# Designing a minibinder against Lysine-specific demethylase 8

Target, Lysine-specific demethylase 8: MPWHTMHHGPVQARRNNGHQTQVFGEKYIRLYEKSQTGFLYPYEERLLENTSQVDVENPDHEKFPLFKTAQYTECVLRPGEMLFIPPKCWHFVRSLSPSLSVSFWWE

Starting minibinder: RRFYVEIEIEIEDDGGGRFRYRRIAIFDDDDPESEEELMELVTELLDALMKSGERSIFEVVEKVIRRFVEAMEEAERRR

Predicted complex (target, then binder):
């Protein structure tokens, strides 16, 4: 089975500062600035508003037609590397290999 | 200062299957109990890695722990 189809999470935003660190293996990361929130179709429920309804790797363009216009940056995070994720920045993370990651979130 | 520390492992077992392990802890540098809980989590992680056969990963884990300690020290200097 390909690693990338079964081990990705939804696109999420957090109110905290974050450091995503990579210990082993590689991860693909995509960041959407908070200005792009409208193109990510967050869930309408208040408890889920920090989570996008869109499956980034298999988007439903009929249900989420504006998603394809969202602007983002991307990178591959390798062992020993760290990425800062600002508050309310949307992030998508997918393992490209067997991997170990540690993330730190703080106010 | 409070940190939410998330540890995520994805590894391949002998049969080509996948094992995913994710733990979340809250660490507060003013609470010795939270530090003990974090160290227990790290110990569980290392134990799981030993079973996976990924021996070289321990060297990288030490590096990540060192960065974590440095971040905690920087946070204290801002107080």
């Amino acid at each position: 089975m390909p690693w990338h189809t079964m081990h990705h999470g939804p696109v999420q935003a957090r109110r905290n500062n974050g450091h995503q660190t990579q210990v082993f293996g590689e991860k693909y990361i995509r960041l959407y600035e908070k200005s792009q929130t409208g193109f990510l179709y967050p869930y309408e429920e208040r408890l889920l508003e920090n989570t996008s309804q869109v499956d980034v790797e298999n988007p439903d363009h009929e249900k989420f037609p504006l998603f394809k216009t969202a602007q983002y940056t991307e990178c591959v995070l390798r062992p020993g590397e760290m990425l800062f994720i600002p508050p309310k920045c949307w992030h998508f993370v997918r393992s490209l290999s067997p991997s170990l990651s540690v993330s730190f979130w703080w106010e | 200062r409070r940190f939410y520390v998330e540890i995520e492992i994805e590894i391949e077992d002998d049969g080509g299957g996948r094992f995913r392990y994710r733990r979340i802890a809250i660490f507060d540098d003013d609470d010795p109990e939270s530090e003990e809980e974090l160290m227990e989590l790290v110990t569980e992680l290392l134990d799981a890695l030993m079973k996976s056969g990924e021996r070289s990963i321990f060297e990288v884990v030490e590096k990540v722990i060192r960065r974590f300690v440095e971040a905690m020290e920087e946070a204290e200097r801002r107080r």

All structures and outcomes described here are predictions from a model, and none has been checked by experiment.

## The binder's strands and their surroundings

Q: Round 1 makes the substitution F3M near the start of the binder's first strand. How does it compare with the starting design?

A: It is computed to be neutral, so the starting design remains the current lead. Binder F3 rests against target W106, while methionine reaches both W106 and F104. A flexible nonpolar chain appears able to stand in for the ring.

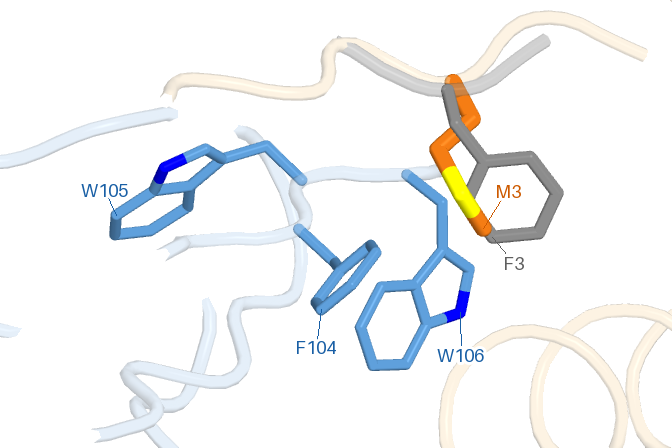
F3M is shown with the old side chain in gray, the new one in orange and target F104, W105 and W106 in blue. Throughout, dashed lines are the polar contacts of just the one model drawn; the discussion ignores those that don't recur across predictions.

Q: What happens in round 2, with Y4F, E6K and E8D along the same strand?

A: The set is computed to be unfavorable and is dropped. In the current lead, binder Y4 lies against target W105, and binder E6 and E8 form salt bridges with target R14 and K27. The variant cannot be placed reliably. Reversing one charge and shortening the other acid may disrupt those pairings.

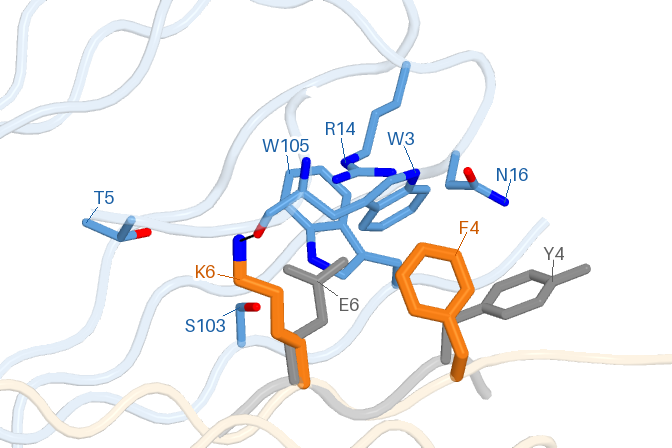
E6K and Y4F are shown near target R14, S103 and W105.

Q: Round 3 combines R2K and I11Y in the first strand with E54Y in a loop. How does the design fare?

A: The combination is computed to be favorable and becomes the current lead. Binder E54 only grazes target F24, whereas Y54 packs against it. Binder positions 2 and 11 stay peripheral, and binder L45 loses contact with target L100. The new aromatic pairing is a plausible cause, though it is not tested alone.

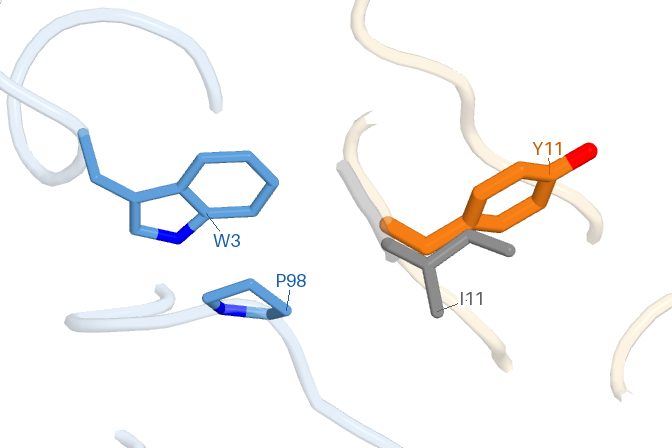
I11Y is shown beside target W3 and P98.

Q: What comes of round 4, with E10R in the first strand, R20H in the second and F68E in the second helix?

A: The result is computed to be unfavorable, and the current lead stands. Binder E10 hydrogen-bonds to target S95, binder R20 skims target H7, and binder F68 sits among target H19, F104 and W106. The variant has no dependable binding geometry, but putting a charge in that aromatic patch may be costly.

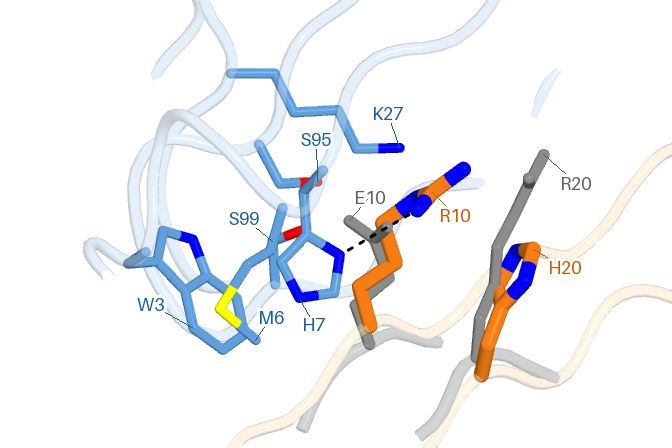
E10R and R20H are shown near target W3, H7, K27 and S95.

Q: Round 5 puts a valine in each strand through I9V and R22V. What is the effect?

A: The pair is computed to be strongly unfavorable and is discarded. Beforehand, binder I9 contacts target L100, and binder R22 lies near the similarly charged target R14. Removing that repulsion might seem helpful, yet no reliable complex emerges. The contacts do not explain so large a setback.

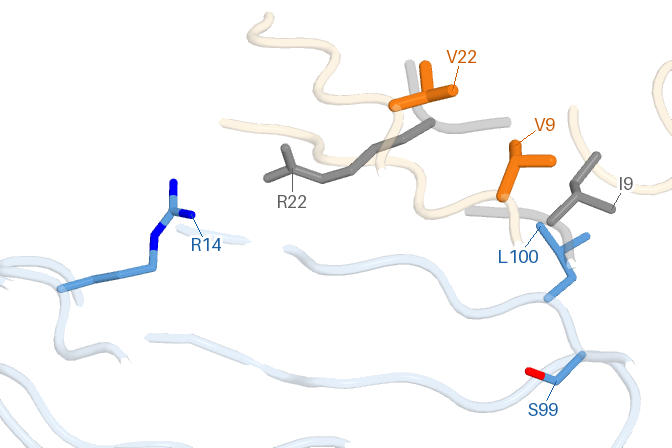
I9V and R22V are shown with target R14, S99 and L100.

Q: How does F3V, in the first strand, perform in round 6?

A: It is computed to be neutral and is not kept. Valine meets target F104 in place of W106, apparently trading one nonpolar contact for another of similar worth.

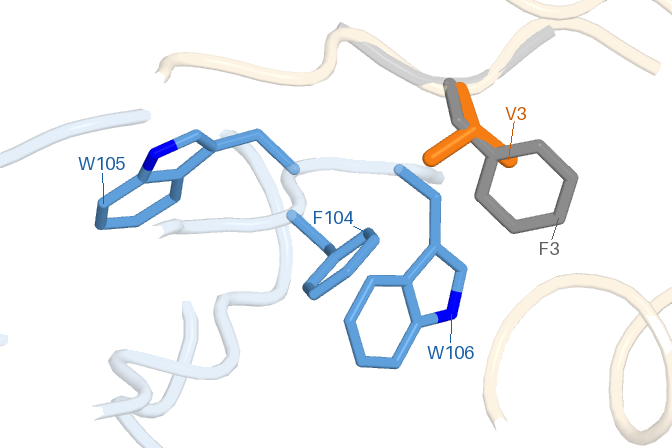
F3V is shown beside target F104, W105 and W106.

Q: Round 7 changes both strands with F3Y and R22M. What follows?

A: This variant is computed to be strongly unfavorable and is set aside. Its position on the target is uncertain. Tyrosine adds a hydroxyl to the ring that meets target W106, and methionine removes the charge near target R14. Since round 5 also replaces binder R22, suspicion falls there, although neither round isolates it.

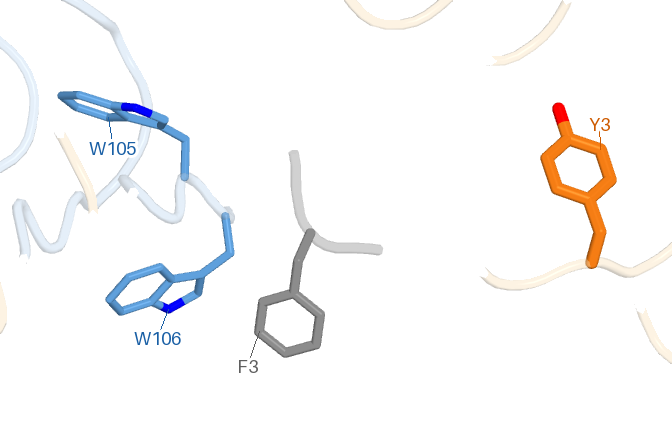
F3Y is laid onto the earlier design's pose beside target W105 and W106.

Q: What do Y4D and Y11F, toward opposite ends of the first strand, do in round 8?

A: Together they are computed to be neutral, leaving the current lead in place. Binder D4 gives up packing against target W105 but keeps the backbone hydrogen bond to it, which needs no ring. Binder R1 gains contact with target W106, perhaps compensating, and binder position 11 remains marginal.

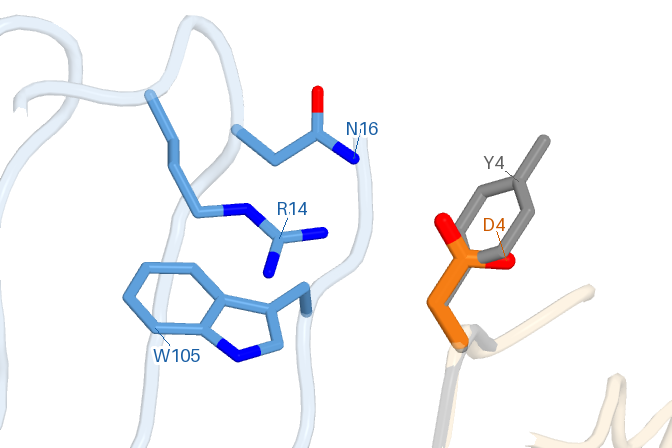
Y4D is shown near target R14, N16 and W105.

## The second helix and the paired strand

Q: Round 9 makes F68A in the second helix. How does the design respond?

A: The substitution is computed to be neutral and is not adopted. Of target H19, F104 and W106, alanine retains only F104. However, binder I65 and M72 now reach target V102 and F104, respectively, so neighbors seem to make up for the missing ring.

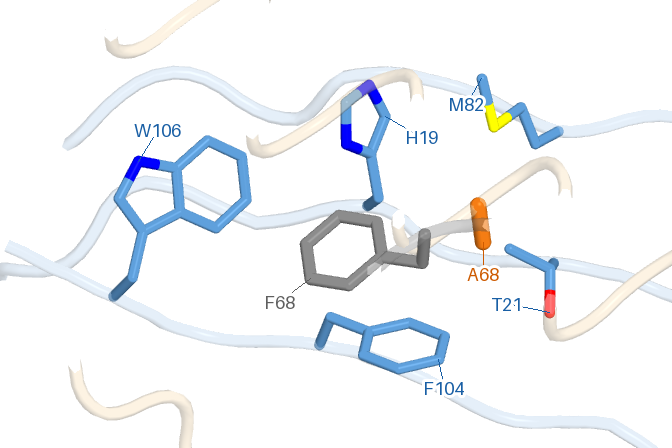
F68A is shown among target H19, F104 and W106.

Q: What does E10N in the first strand do in round 10?

A: Its effect is computed to be neutral, so binder E10 stays. Asparagine preserves the backbone pairing with target S99 and the hydrogen bond to S95, adds bonds to target H7, K27 and S99, and leaves target W3. Extra hydrogen bonds may gain little when they replace bonds to water.

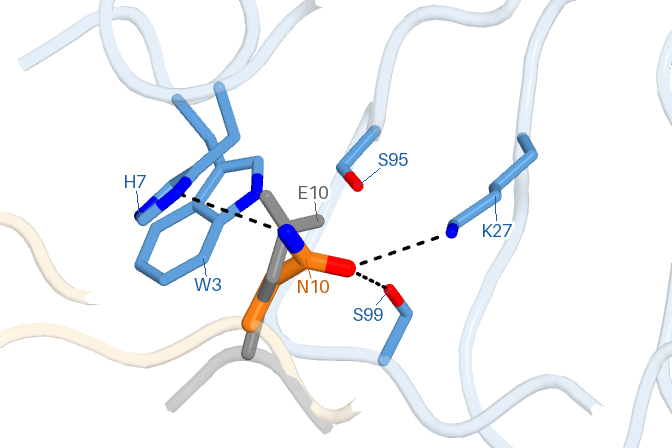
E10N is shown with target H7, K27, S95 and S99.

Q: Round 11 tries R67A in the second helix. What is the outcome?

A: This single substitution is computed to be strongly favorable and gives the new current lead. Binder R67 has no stable partner in the preceding lead, whereas alanine nestles against target T21 and F104. The binder shifts: its L45 and L49 reach target L100 and its E12 meets target W3, while its I57 and V61 release target F24 and L100. Replacing a long, charged chain with a methyl group probably lets the helix fit the target's sheet better.

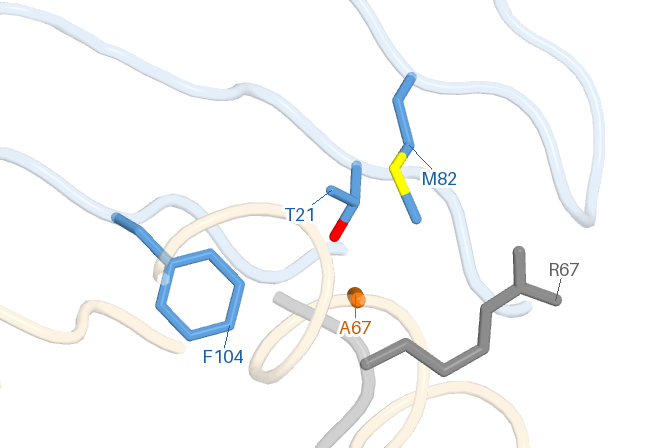
R67A is shown near target T21, M82 and F104, with the old binder laid onto the new pose.

Q: How does the design fare with Y4E, V5I and I9G in the first strand in round 12?

A: The trio is computed to be favorable and is carried forward. Binder E4 takes over the salt bridge to target R14 from binder E6, keeping its backbone bond to target W105 without tyrosine's packing. Binder I5 still meets target F104. Glycine largely lets go of target L100, but binder I7 and F19 move onto it, and binder Y11 reaches target F24. This repacking may offset the lost side chain, though no single substitution can be credited.

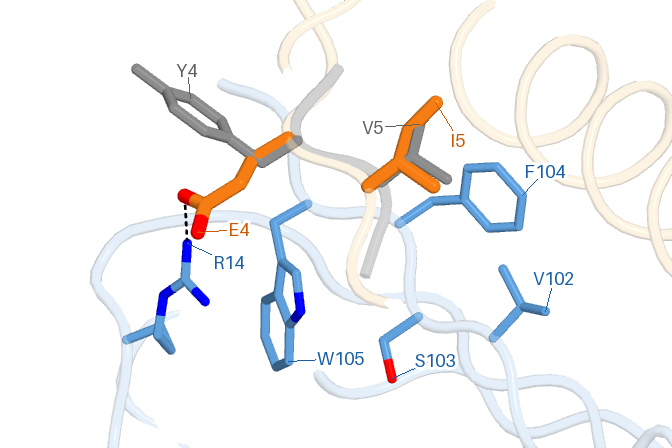
Y4E and V5I are shown near target R14, F104 and W105.

Q: Round 13 pairs E8Y in the first strand with A75S in the second helix. What results?

A: The pair is computed to be strongly unfavorable and is dropped. Tyrosine still touches target K27 and keeps the backbone pairing with target S101, but the salt bridge is gone. Serine stays against target W106, bringing a polar group to the ring, and binder F19 and L49 lose nonpolar contacts. Either substitution could be responsible.

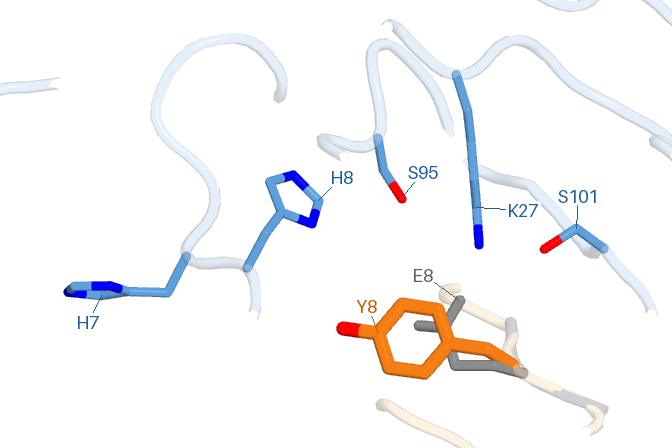
E8Y is shown beside target H7, K27 and S101.

Q: What happens in round 14, with K2P in the first strand and V60T and A75I in the second helix?

A: These substitutions are computed to be unfavorable, and none is retained. Binder T60 holds target V23 but loses F24, binder I75 fails to keep alanine's contact with target W106, and binder P2 stays at the fringe. The salt bridge from binder E8 to target K27 also disappears, as does binder A67's contact with target F104. Added polarity or bulk may unsettle the helix's fit.

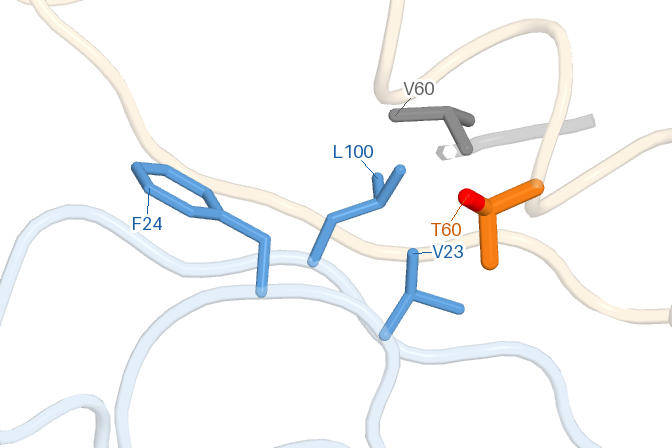
V60T is shown near target V23, F24 and L100.

Q: Round 15 changes two first-strand neighbors, G9A and E10D. How do they compare with the current lead?

A: They are computed to be unfavorable, so the current lead holds. Alanine, like glycine, hardly reaches target L100. The shorter acid bonds to target S95 and leaves target W3 and H7. Binder I7, Y11 and F19 lose packing against target L100 or F24, which new contacts from binder L49 and S52 apparently do not repay.

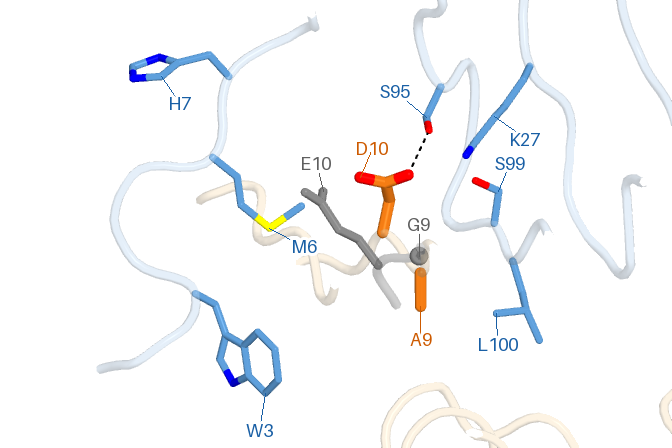
E10D and G9A are shown with target W3, H7, S95 and L100.

Q: What do K63R and A71V, both in the second helix, bring in round 16?

A: They are computed to be favorable and join the current lead. Arginine keeps lysine's contacts with target V23 and P79, adds G80, and hydrogen-bonds to the V23 backbone. Valine extends alanine's reach from target H19 and F104 to W106. Binder F19 leaves target L100, but both new side chains seem to fill available space, and their shares cannot be separated.

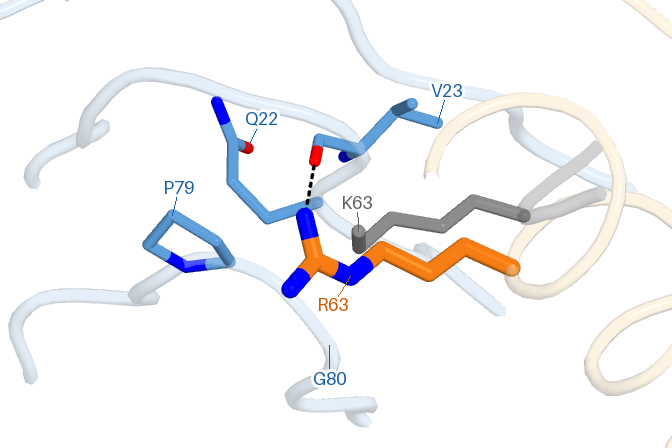
K63R is shown beside target V23, P79 and G80.

## The binder's sheet and the target's aromatic patch

Q: Round 17 makes R22Y in the second strand. What is its effect?

A: It is computed to be strongly unfavorable, and arginine stays. Binder R22 has no persistent target contact in the current lead, yet the variant cannot be positioned with confidence, so contacts offer no explanation. Valine and methionine here also accompany large setbacks, suggesting that arginine may support the binder's own structure.

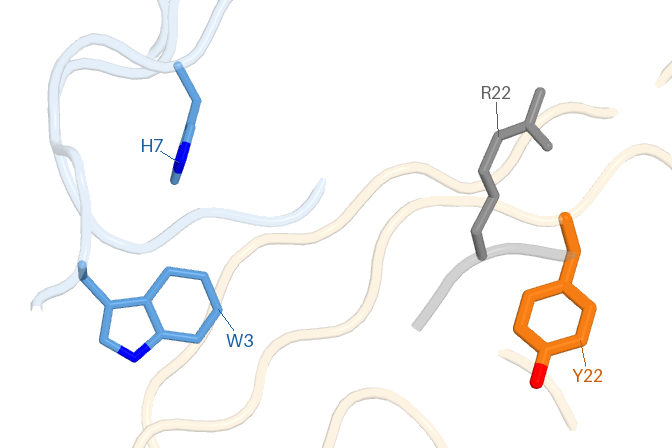
R22Y is shown with target W3 and H7.

Q: How do K2E and F3Y in the first strand, with V71S in the second helix, fare in round 18?

A: The combination is computed to be strongly unfavorable and is discarded. Binder E2 remains peripheral and binder Y3 still meets target W106, but serine loses valine's hold on target H19, F104 and W106. The binder shifts, and its R63 parts from target V23. A polar group facing the aromatic patch is a likely cause, though the other substitutions may contribute.

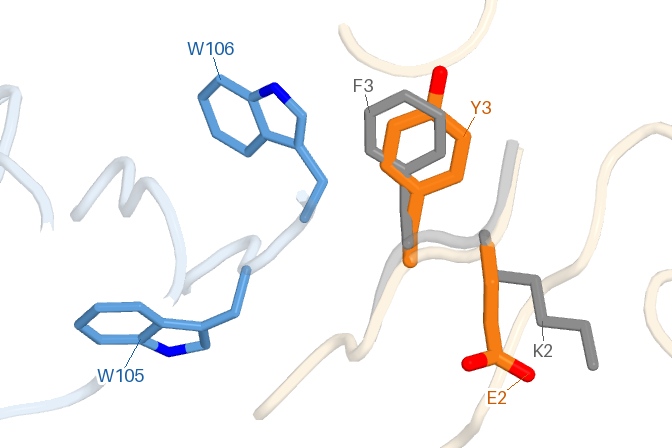
F3Y and K2E are shown near target W105 and W106.

Q: Round 19 places I5L and E8V in the first strand. What follows?

A: The pair is computed to be unfavorable and is not kept. Leucine touches target V102 as well as F104. Valine preserves the backbone pairing with target S101 but cannot form a salt bridge with target K27, a loss that may outweigh the added packing.

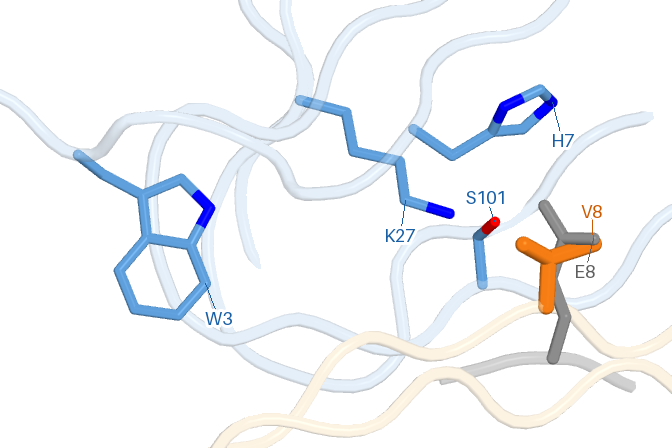
E8V is shown beside target K27 and S101.

## What this target wants from a binder

The best design is the lead from round 16, carrying R2K, Y4E, V5I, I9G, I11Y, E54Y, K63R, R67A and A71V. It is computed to be strongly favorable relative to the start, with a confidently predicted interface.

Final minibinder: RKFEIEIEGEYEDDGGGRFRYRRIAIFDDDDPESEEELMELVTELLDALMKSGYRSIFEVVERVIRAFVEVMEEAERRR

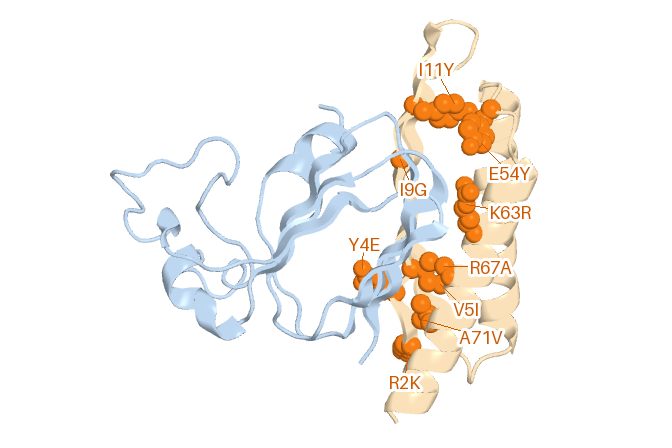
The final complex is shown with the target in pale blue, the binder in pale orange and the side chains that differ from the start as orange spheres.

The predictions favor a binder strand whose positions 4, 6, 8 and 10 pair through the backbone with target W105, S103, S101 and S99. Glutamates at binder positions 4 and 8 complement target R14 and K27. On the strand's other face, nonpolar side chains at binder positions 3, 5 and 7 cover target W106, F104, V102 and L100, while aromatic binder residues 11 and 54 meet target F24.

Along the second helix, they favor nonpolar side chains sized to fit. The clearest case is binder A67 against target T21 and F104. Binder V60 on target V23, V71 in the target's aromatic patch and A75 on target W106 follow the pattern, and binder R63 adds a hydrogen bond to the target backbone, though these four are tested only in combinations.

The predictions argue against replacing binder R22, despite its lack of steady target contact. With less certainty, because the substitutions come in groups, they also disfavor replacing binder E8 or putting polar side chains at binder positions 60, 68, 71 and 75. Extra contacts alone, as F3M and E10N show, do not ensure stronger predicted binding.